The target was a winged helix-turn-helix transcriptional regulator from Devosiaceae.

Target sequence: MALPEEHTIQLIAETYKLLGDPTRLRVLLTCLEGPIAVGDIAKTTGASQSLVSHHLRLLRAARLVRGTRRNKQVFYQAADDHIARILADMIAHAMEEHDLHDDDLAEPKTDEASSQV

Starting binder sequence: SSEEDARVIAQYHRFLRAMARNPEKGMAFLRRRLPDYSEAELREMLRKIQSAAGSDAALDNLDDGKFPIWELGDDPAAMEAFLQ

Folding the sequences together gives this model.
């Protein structure tokens, strides 16, 4: 497990800096459900269309999202499967930490005996 | 940062208002930026911008149906050149 080259480490660090903005992160997470147009991203995130477009520009420049034109509209989605998987794993990790604080650790396996409905 | 975001949004508003005030220059910009759109479609896009020009909130939430108005700000250098 060799460390990446320094320029690769710096690119990864810049990516995490971009993700540190909650609104930009919401825009990116919405694109995981893509392809999706700007108006629908704005509706989902609660941000204005202008603000969503600004964040999409930054995310596209960082190669975190990509745009595809269809019928004179642009639809956005995660740039590749790597980005989508990383974010899915981060979400799962965060939810496990939250569940451990809110629930006792003794949550046994779910048996099918309780599956009447 | 939110201060940087606000500055970029303010530039975008100035750009859209400048386009509304100078429709010939605005149409030239739209033709270059959106070559797949007809003249009639671009004029309708410009009318929507003109109608929204009196309100920041209206500019921020222009209809995204067939007109990708929000995407016009995807090129800050092009916006700045237009404002020159």
């Amino acid at each position: 497990m060799a460390l990446p080259e320094e320029h690769t480490i710096q690119l990864i660090a810049e990516t995490y800096k971009l993700l540190g903005d909650p609104t930009r992160l919401r825009v990116l997470l919405t694109c995981l459900e893509g392809p999706i147009a700007v108006g629908d991203i704005a509706k989902t995130t609660g941000a204005s269309q202008s603000l969503v477009s600004h964040h999409l520009r930054l995310l596209r420049a960082a190669r975190l999202v990509r745009g595809t034109r269809r019928n004179k509209q642009v639809f956005y989605q995660a740039a590749d499967d790597h980005i989508a998987r990383i974010l899915a794993d981060m979400i799962a990790h965060a939810m496990e930490e939250h569940d451990l604080h809110d629930d006792d650790l003794a949550e046994p396996k779910t048996d099918e005996a309780s599956s009447q409905v | 940062s939110s201060e940087e975001d606000a500055r970029v949004i303010a530039q975008y508003h100035r750009f859209l208002r400048a386009m509304a005030r100078n429709p010939e220059k605005g149409m030239a910009f739209l033709r270059r930026r959106l070559p797949d759109y007809s003249e009639a479609e671009l004029r309708e896009m410009l009318r929507k911008i003109q109608s929204a020009a009196g309100s920041d909130a209206a500019l921020d939430n222009l209809d995204d149906g067939k007109f990708p108005i929000w995407e016009l700000g995807d090129d800050p250098a092009a916006m700045e050149a237009f404002l020159q």

All structures and binding outcomes described here were computed predictions, and none was checked by experiment.

In the first trial, the D60→Y variant was built from the starting binder, the initial parent sequence, and was predicted to bind far more weakly. D60, in the binder's fourth helix, had rested against target S48 and S50 and hydrogen-bonded with Q49 and S50. The variant could not be reliably placed on the target, suggesting that this polar site had little room for an aromatic ring.

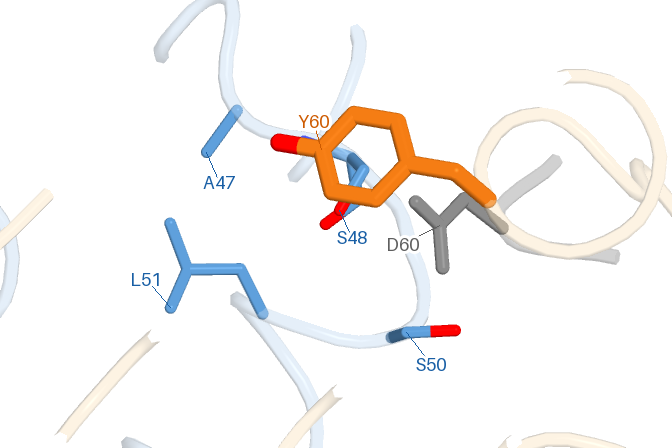
D60→Y overlaid on the parent pose near target S48, S50 and L51, with the old side chain gray, the new one orange and target residues blue. Each close-up shows one of several predicted models, with close polar atoms joined by dashes; the text goes by what most predictions agree on, which may be fewer bonds.

The next mutation was Y37→F, and its predicted effect was a tighter hold on the target. In a binder loop, Y37 had lain against target K72 and hydrogen-bonded to its backbone. Phenylalanine gave up that bond but kept the packing, so the ring appeared to be the useful part, probably as a partner for the lysine's aliphatic stem. This variant became the parent sequence.

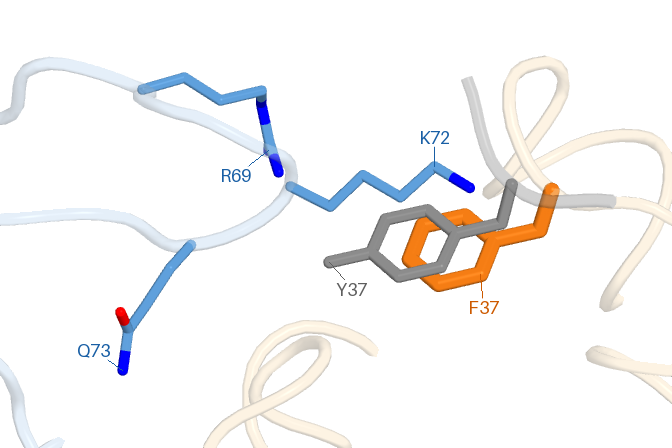
Y37→F beside target R69, K72 and Q73.

Modelling suggested that D5→S, F37→Q and F67→E together greatly hindered recognition of the target. D5, in the binder's first helix, had contacted target L51 and hydrogen-bonded to H54 and H55, despite lying near the like-charged D21. Binder F37 had covered target K72, while loop residue F67 had no persistent target contact. No dependable binding geometry emerged, and the loss could not be assigned to any one mutation.

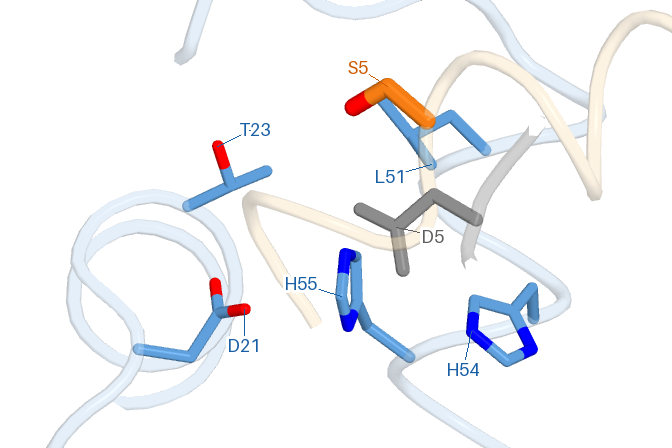
D5→S overlaid on the parent pose near target D21, L51, H54 and H55.

A variant carrying E41→F, D60→Y and D63→N was built from the same parent sequence and was predicted to be a much weaker binder. In the parent, E41 of the third helix formed a salt bridge with target K72, D60 bonded to target S50, and the backbone of loop residue D63 bonded to target Q49. The modelled complex was again uncertain. D60→Y had been damaging alone and may have sufficed here.

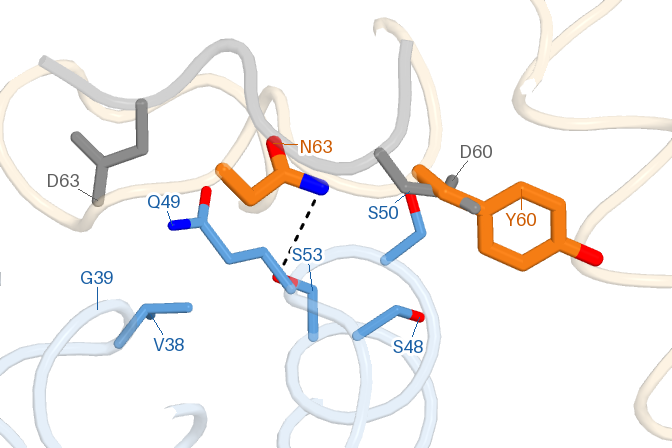
D60→Y and D63→N near target G39, S48, Q49 and S50.

With H13→F, the computed hold on the target tightened. H13, in the binder's first helix, had made no lasting target contact, whereas phenylalanine settled against target S50. Binder I9 also reached target L51, and binder D36 gained a salt bridge with target R69, although some contacts were lost, including that of binder Y12 with target S50. The larger, nonpolar ring may have filled the space beside the target helix more fully. H13→F was carried forward.

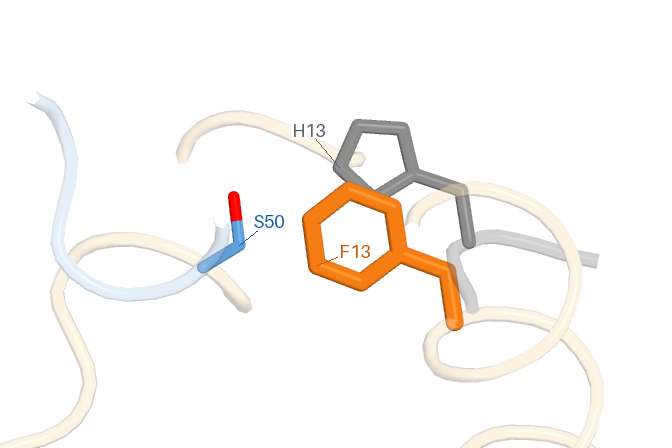
H13→F beside target S50.

The model indicated that E71→L strongly impaired recognition. Binder loop residue E71 had lain across target strand residues V74 and Y76 and hydrogen-bonded to Y76. Leucine lost these contacts and only grazed target R60, while binder L62 and W70 lost contact with target Q49. A shorter, purely aliphatic side chain seemed unable to keep the loop seated on the strand.

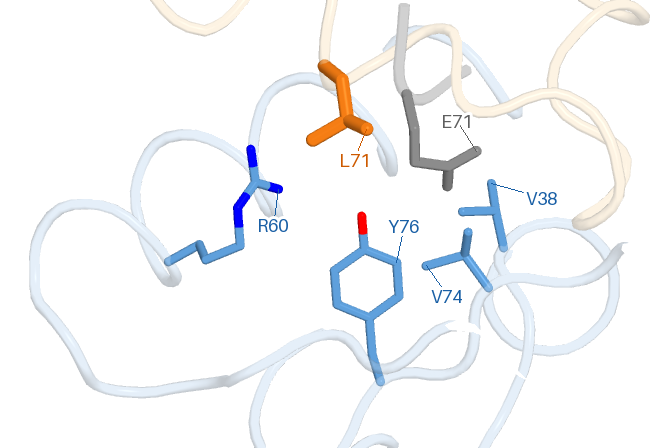
E71→L near target V38, R60, V74 and Y76.

The variant combining D36→E, F37→Y and K66→Y was predicted to bind more weakly than the parent sequence. All three mutations lay in binder loops. E36 kept the salt bridge with target R69 and added contact with target K72. Y37 restored the bond to the K72 backbone, and Y66 packed and hydrogen-bonded with K72, which K66 had scarcely reached. These added contacts did not explain the decline, although the reversal of the earlier Y37→F gain may have contributed.

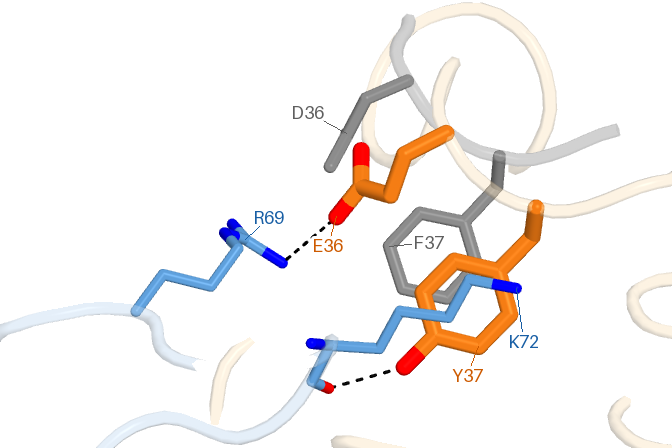
D36→E and F37→Y beside target R69 and K72.

Introducing R33→I, F37→M and D60→I greatly loosened the predicted hold, and no reliable complex was obtained. R33, in the binder's second helix, had not consistently touched the target. The other mutations removed the ring next to target K72 and the carboxylate that bonded to target Q49 and S50. Either loss was a plausible cause, but the trial did not separate them.

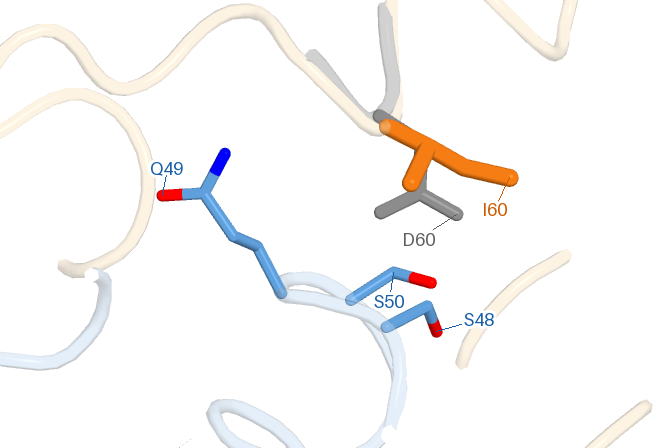
D60→I overlaid on the parent pose near target S48, Q49 and S50.

Modelling suggested that K66→E left recognition essentially unchanged. Both side chains at this binder loop position only brushed target K72, which probably explained why reversing the charge mattered so little. A salt bridge appeared between binder E71 and target R60 without evident benefit, and the parent sequence was retained.

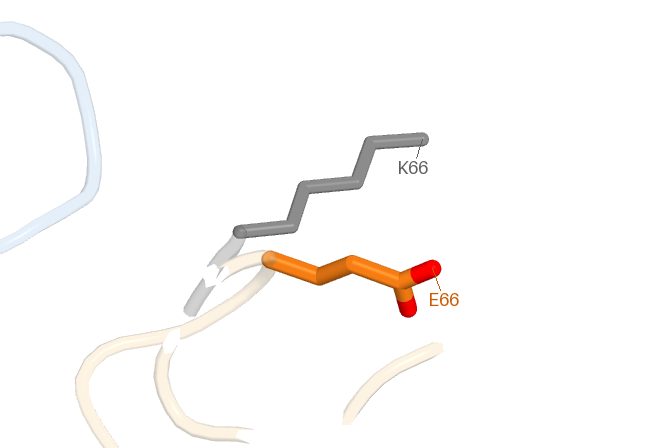
K66→E, with no target residue close enough to be drawn.

The L59→F variant was predicted to bind about as well as the parent sequence. Neither leucine nor phenylalanine at this position in the binder's fourth helix maintained contact with the target. Neighboring D60 lost its bond to the backbone of target Q49 but touched S48, and binder D74 paired with target R57. These shifts brought no net gain, and the mutation was not kept.

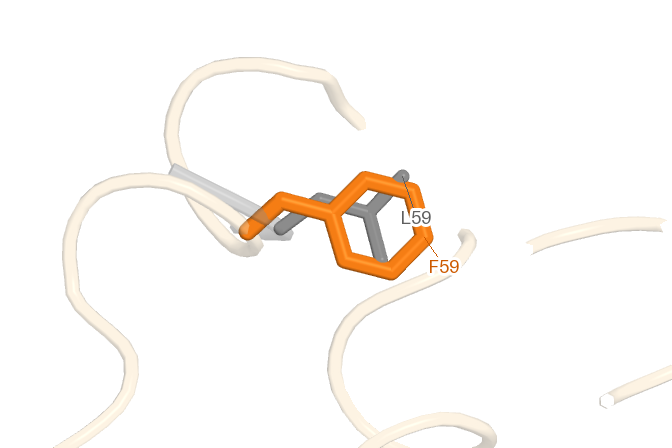
L59→F, with no target residue close enough to be drawn.

Together, V8→A, M19→L and K66→E tightened the computed hold. In the binder's first helix, alanine at position 8 still met target H54, as valine had, and position 19 remained without a stable target contact. E66 stayed at the fringe of target K72. The contacts offered no explanation for the gain. Since K66→E alone had been neutral, one or both helix mutations probably contributed. All three entered the parent sequence.

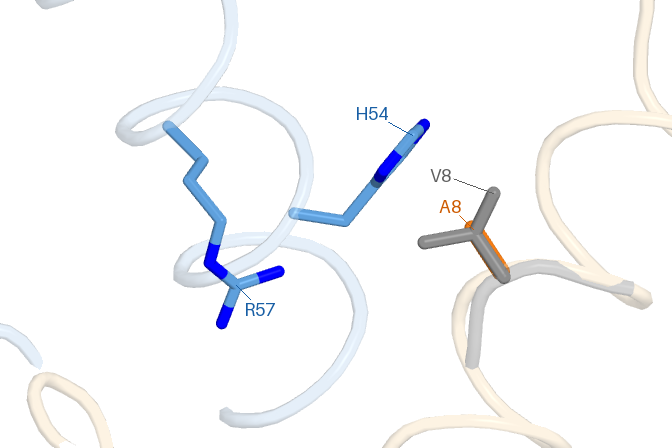
V8→A beside target H54 and R57.

According to the model, D60→T hindered recognition. The binder's aspartate side chain had hydrogen-bonded to the backbone of target Q49 and S50 and to the S50 side chain. Threonine bonded only through its own backbone, and only to S50. New packing elsewhere, including binder N61 against target S48, did not compensate. Together with the tyrosine and isoleucine variants, this suggested that a compact carboxylate was particularly suited to capping the start of this target helix.

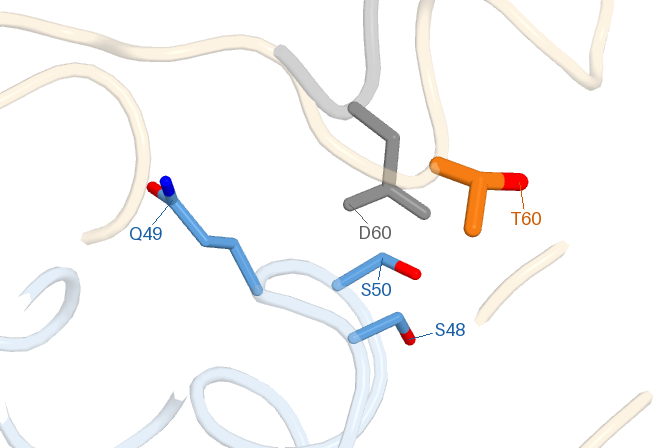
D60→T beside target S48, Q49 and S50.

The D64→F variant was built from the unchanged parent sequence and was predicted to be a far weaker binder. Binder loop residue D64 had hydrogen-bonded to the backbone of target V38 and G39, whereas phenylalanine found no lasting contact. Exposed backbone amides at the start of a helix favor an acceptor such as aspartate, and the loss of this anchor probably accounted for the decline.

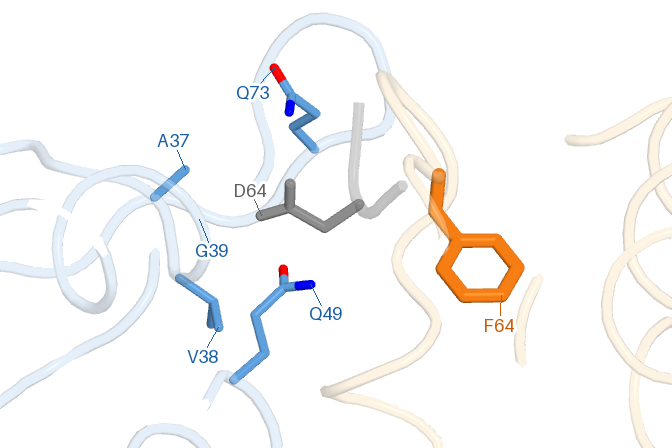
D64→F near target A37, V38, G39 and Q73.

With E71→Y, the predicted hold was neither appreciably tighter nor looser. Tyrosine lost the glutamate's contacts with target Y76 but stayed on V74 and reached R69, while binder D74 made additional contacts with target R60. The Y76 hydrogen bond therefore seemed replaceable. What glutamate and tyrosine shared, and leucine lacked, was a polar tip and continued contact with target V74. The parent sequence kept E71.

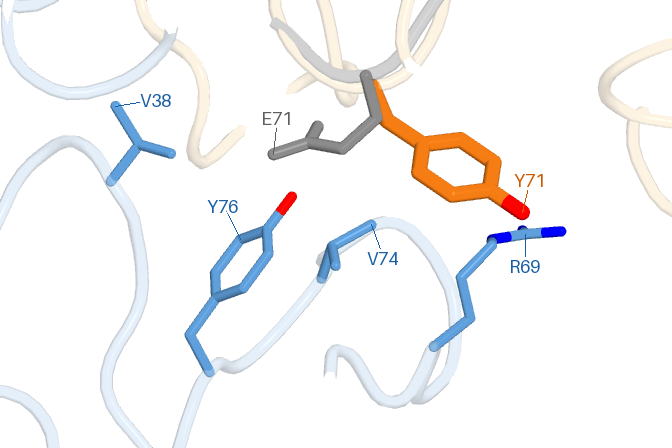
E71→Y near target V38, R69, V74 and Y76.

Modelling suggested that F13→T reduced recognition. The binder's phenylalanine had rested on target S50, but the smaller threonine made no sustained contact, much like the original histidine. Extra packing of binder D60 against target S48 and Q49 did not offset this, supporting the inference that position 13 benefited from a large nonpolar side chain. F13 was retained.

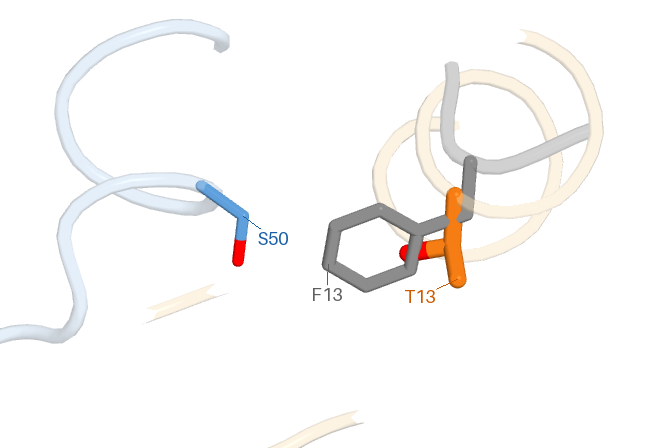
F13→T beside target S50.

The D36→K variant was predicted to bind about as strongly as the parent sequence. Binder D36 had formed a salt bridge with target R69, and lysine made no persistent target contact. The bridge thus appeared to contribute little, perhaps because water competed for it and the flexible lysine could turn away from the arginine. The mutation was not adopted.

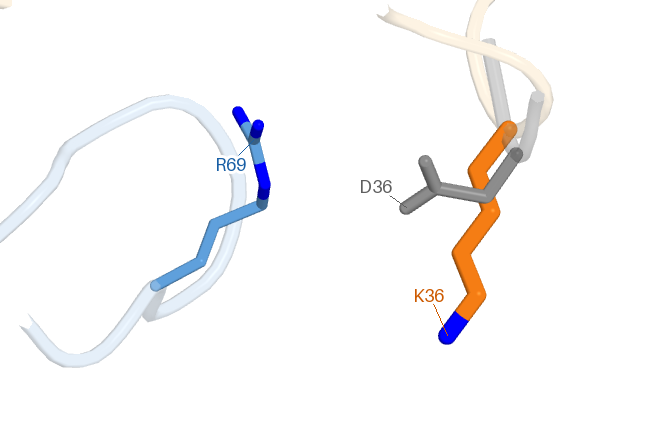
D36→K near target R69.

The best design overall carried V8→A, H13→F, M19→L, Y37→F and K66→E. It had a confidently modelled interface and was predicted to bind far better than the starting binder.

Final binder sequence: SSEEDARAIAQYFRFLRALARNPEKGMAFLRRRLPDFSEAELREMLRKIQSAAGSDAALDNLDDGEFPIWELGDDPAAMEAFLQ

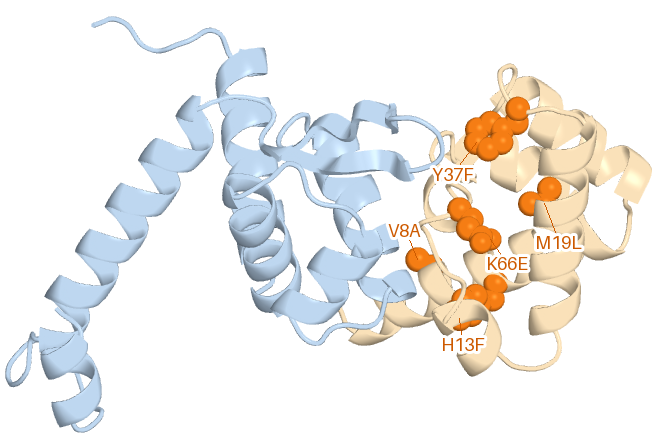
The final complex, with the target pale blue, the binder pale orange and side chains differing from the start shown as orange spheres.

Overall, the predictions favored aspartates at binder positions 60 and 64, hydrogen-bonded to the target backbone at Q49–S50 and V38–G39. They also favored phenylalanine at binder position 13, against target S50, and at position 37, against target R69 and K72. At binder position 71, glutamate and tyrosine both served, each maintaining contact with target V74.

The modelled interface also included binder D5, A8 and I9 along target S50, L51 and H54, and binder W70 against target V38, Q49, S50 and S53. Binder E41 and D74 formed salt bridges with target K72 and R60, respectively. None of these positions was tested in isolation, whereas single mutations at binder positions 36, 59 and 66 made little predicted difference.

The predictions disfavored bulky hydrophobic replacements for either anchoring aspartate, threonine at binder positions 13 and 60, and leucine at position 71. Additional polar contacts around target K72 brought no predicted advantage in the variants that made them.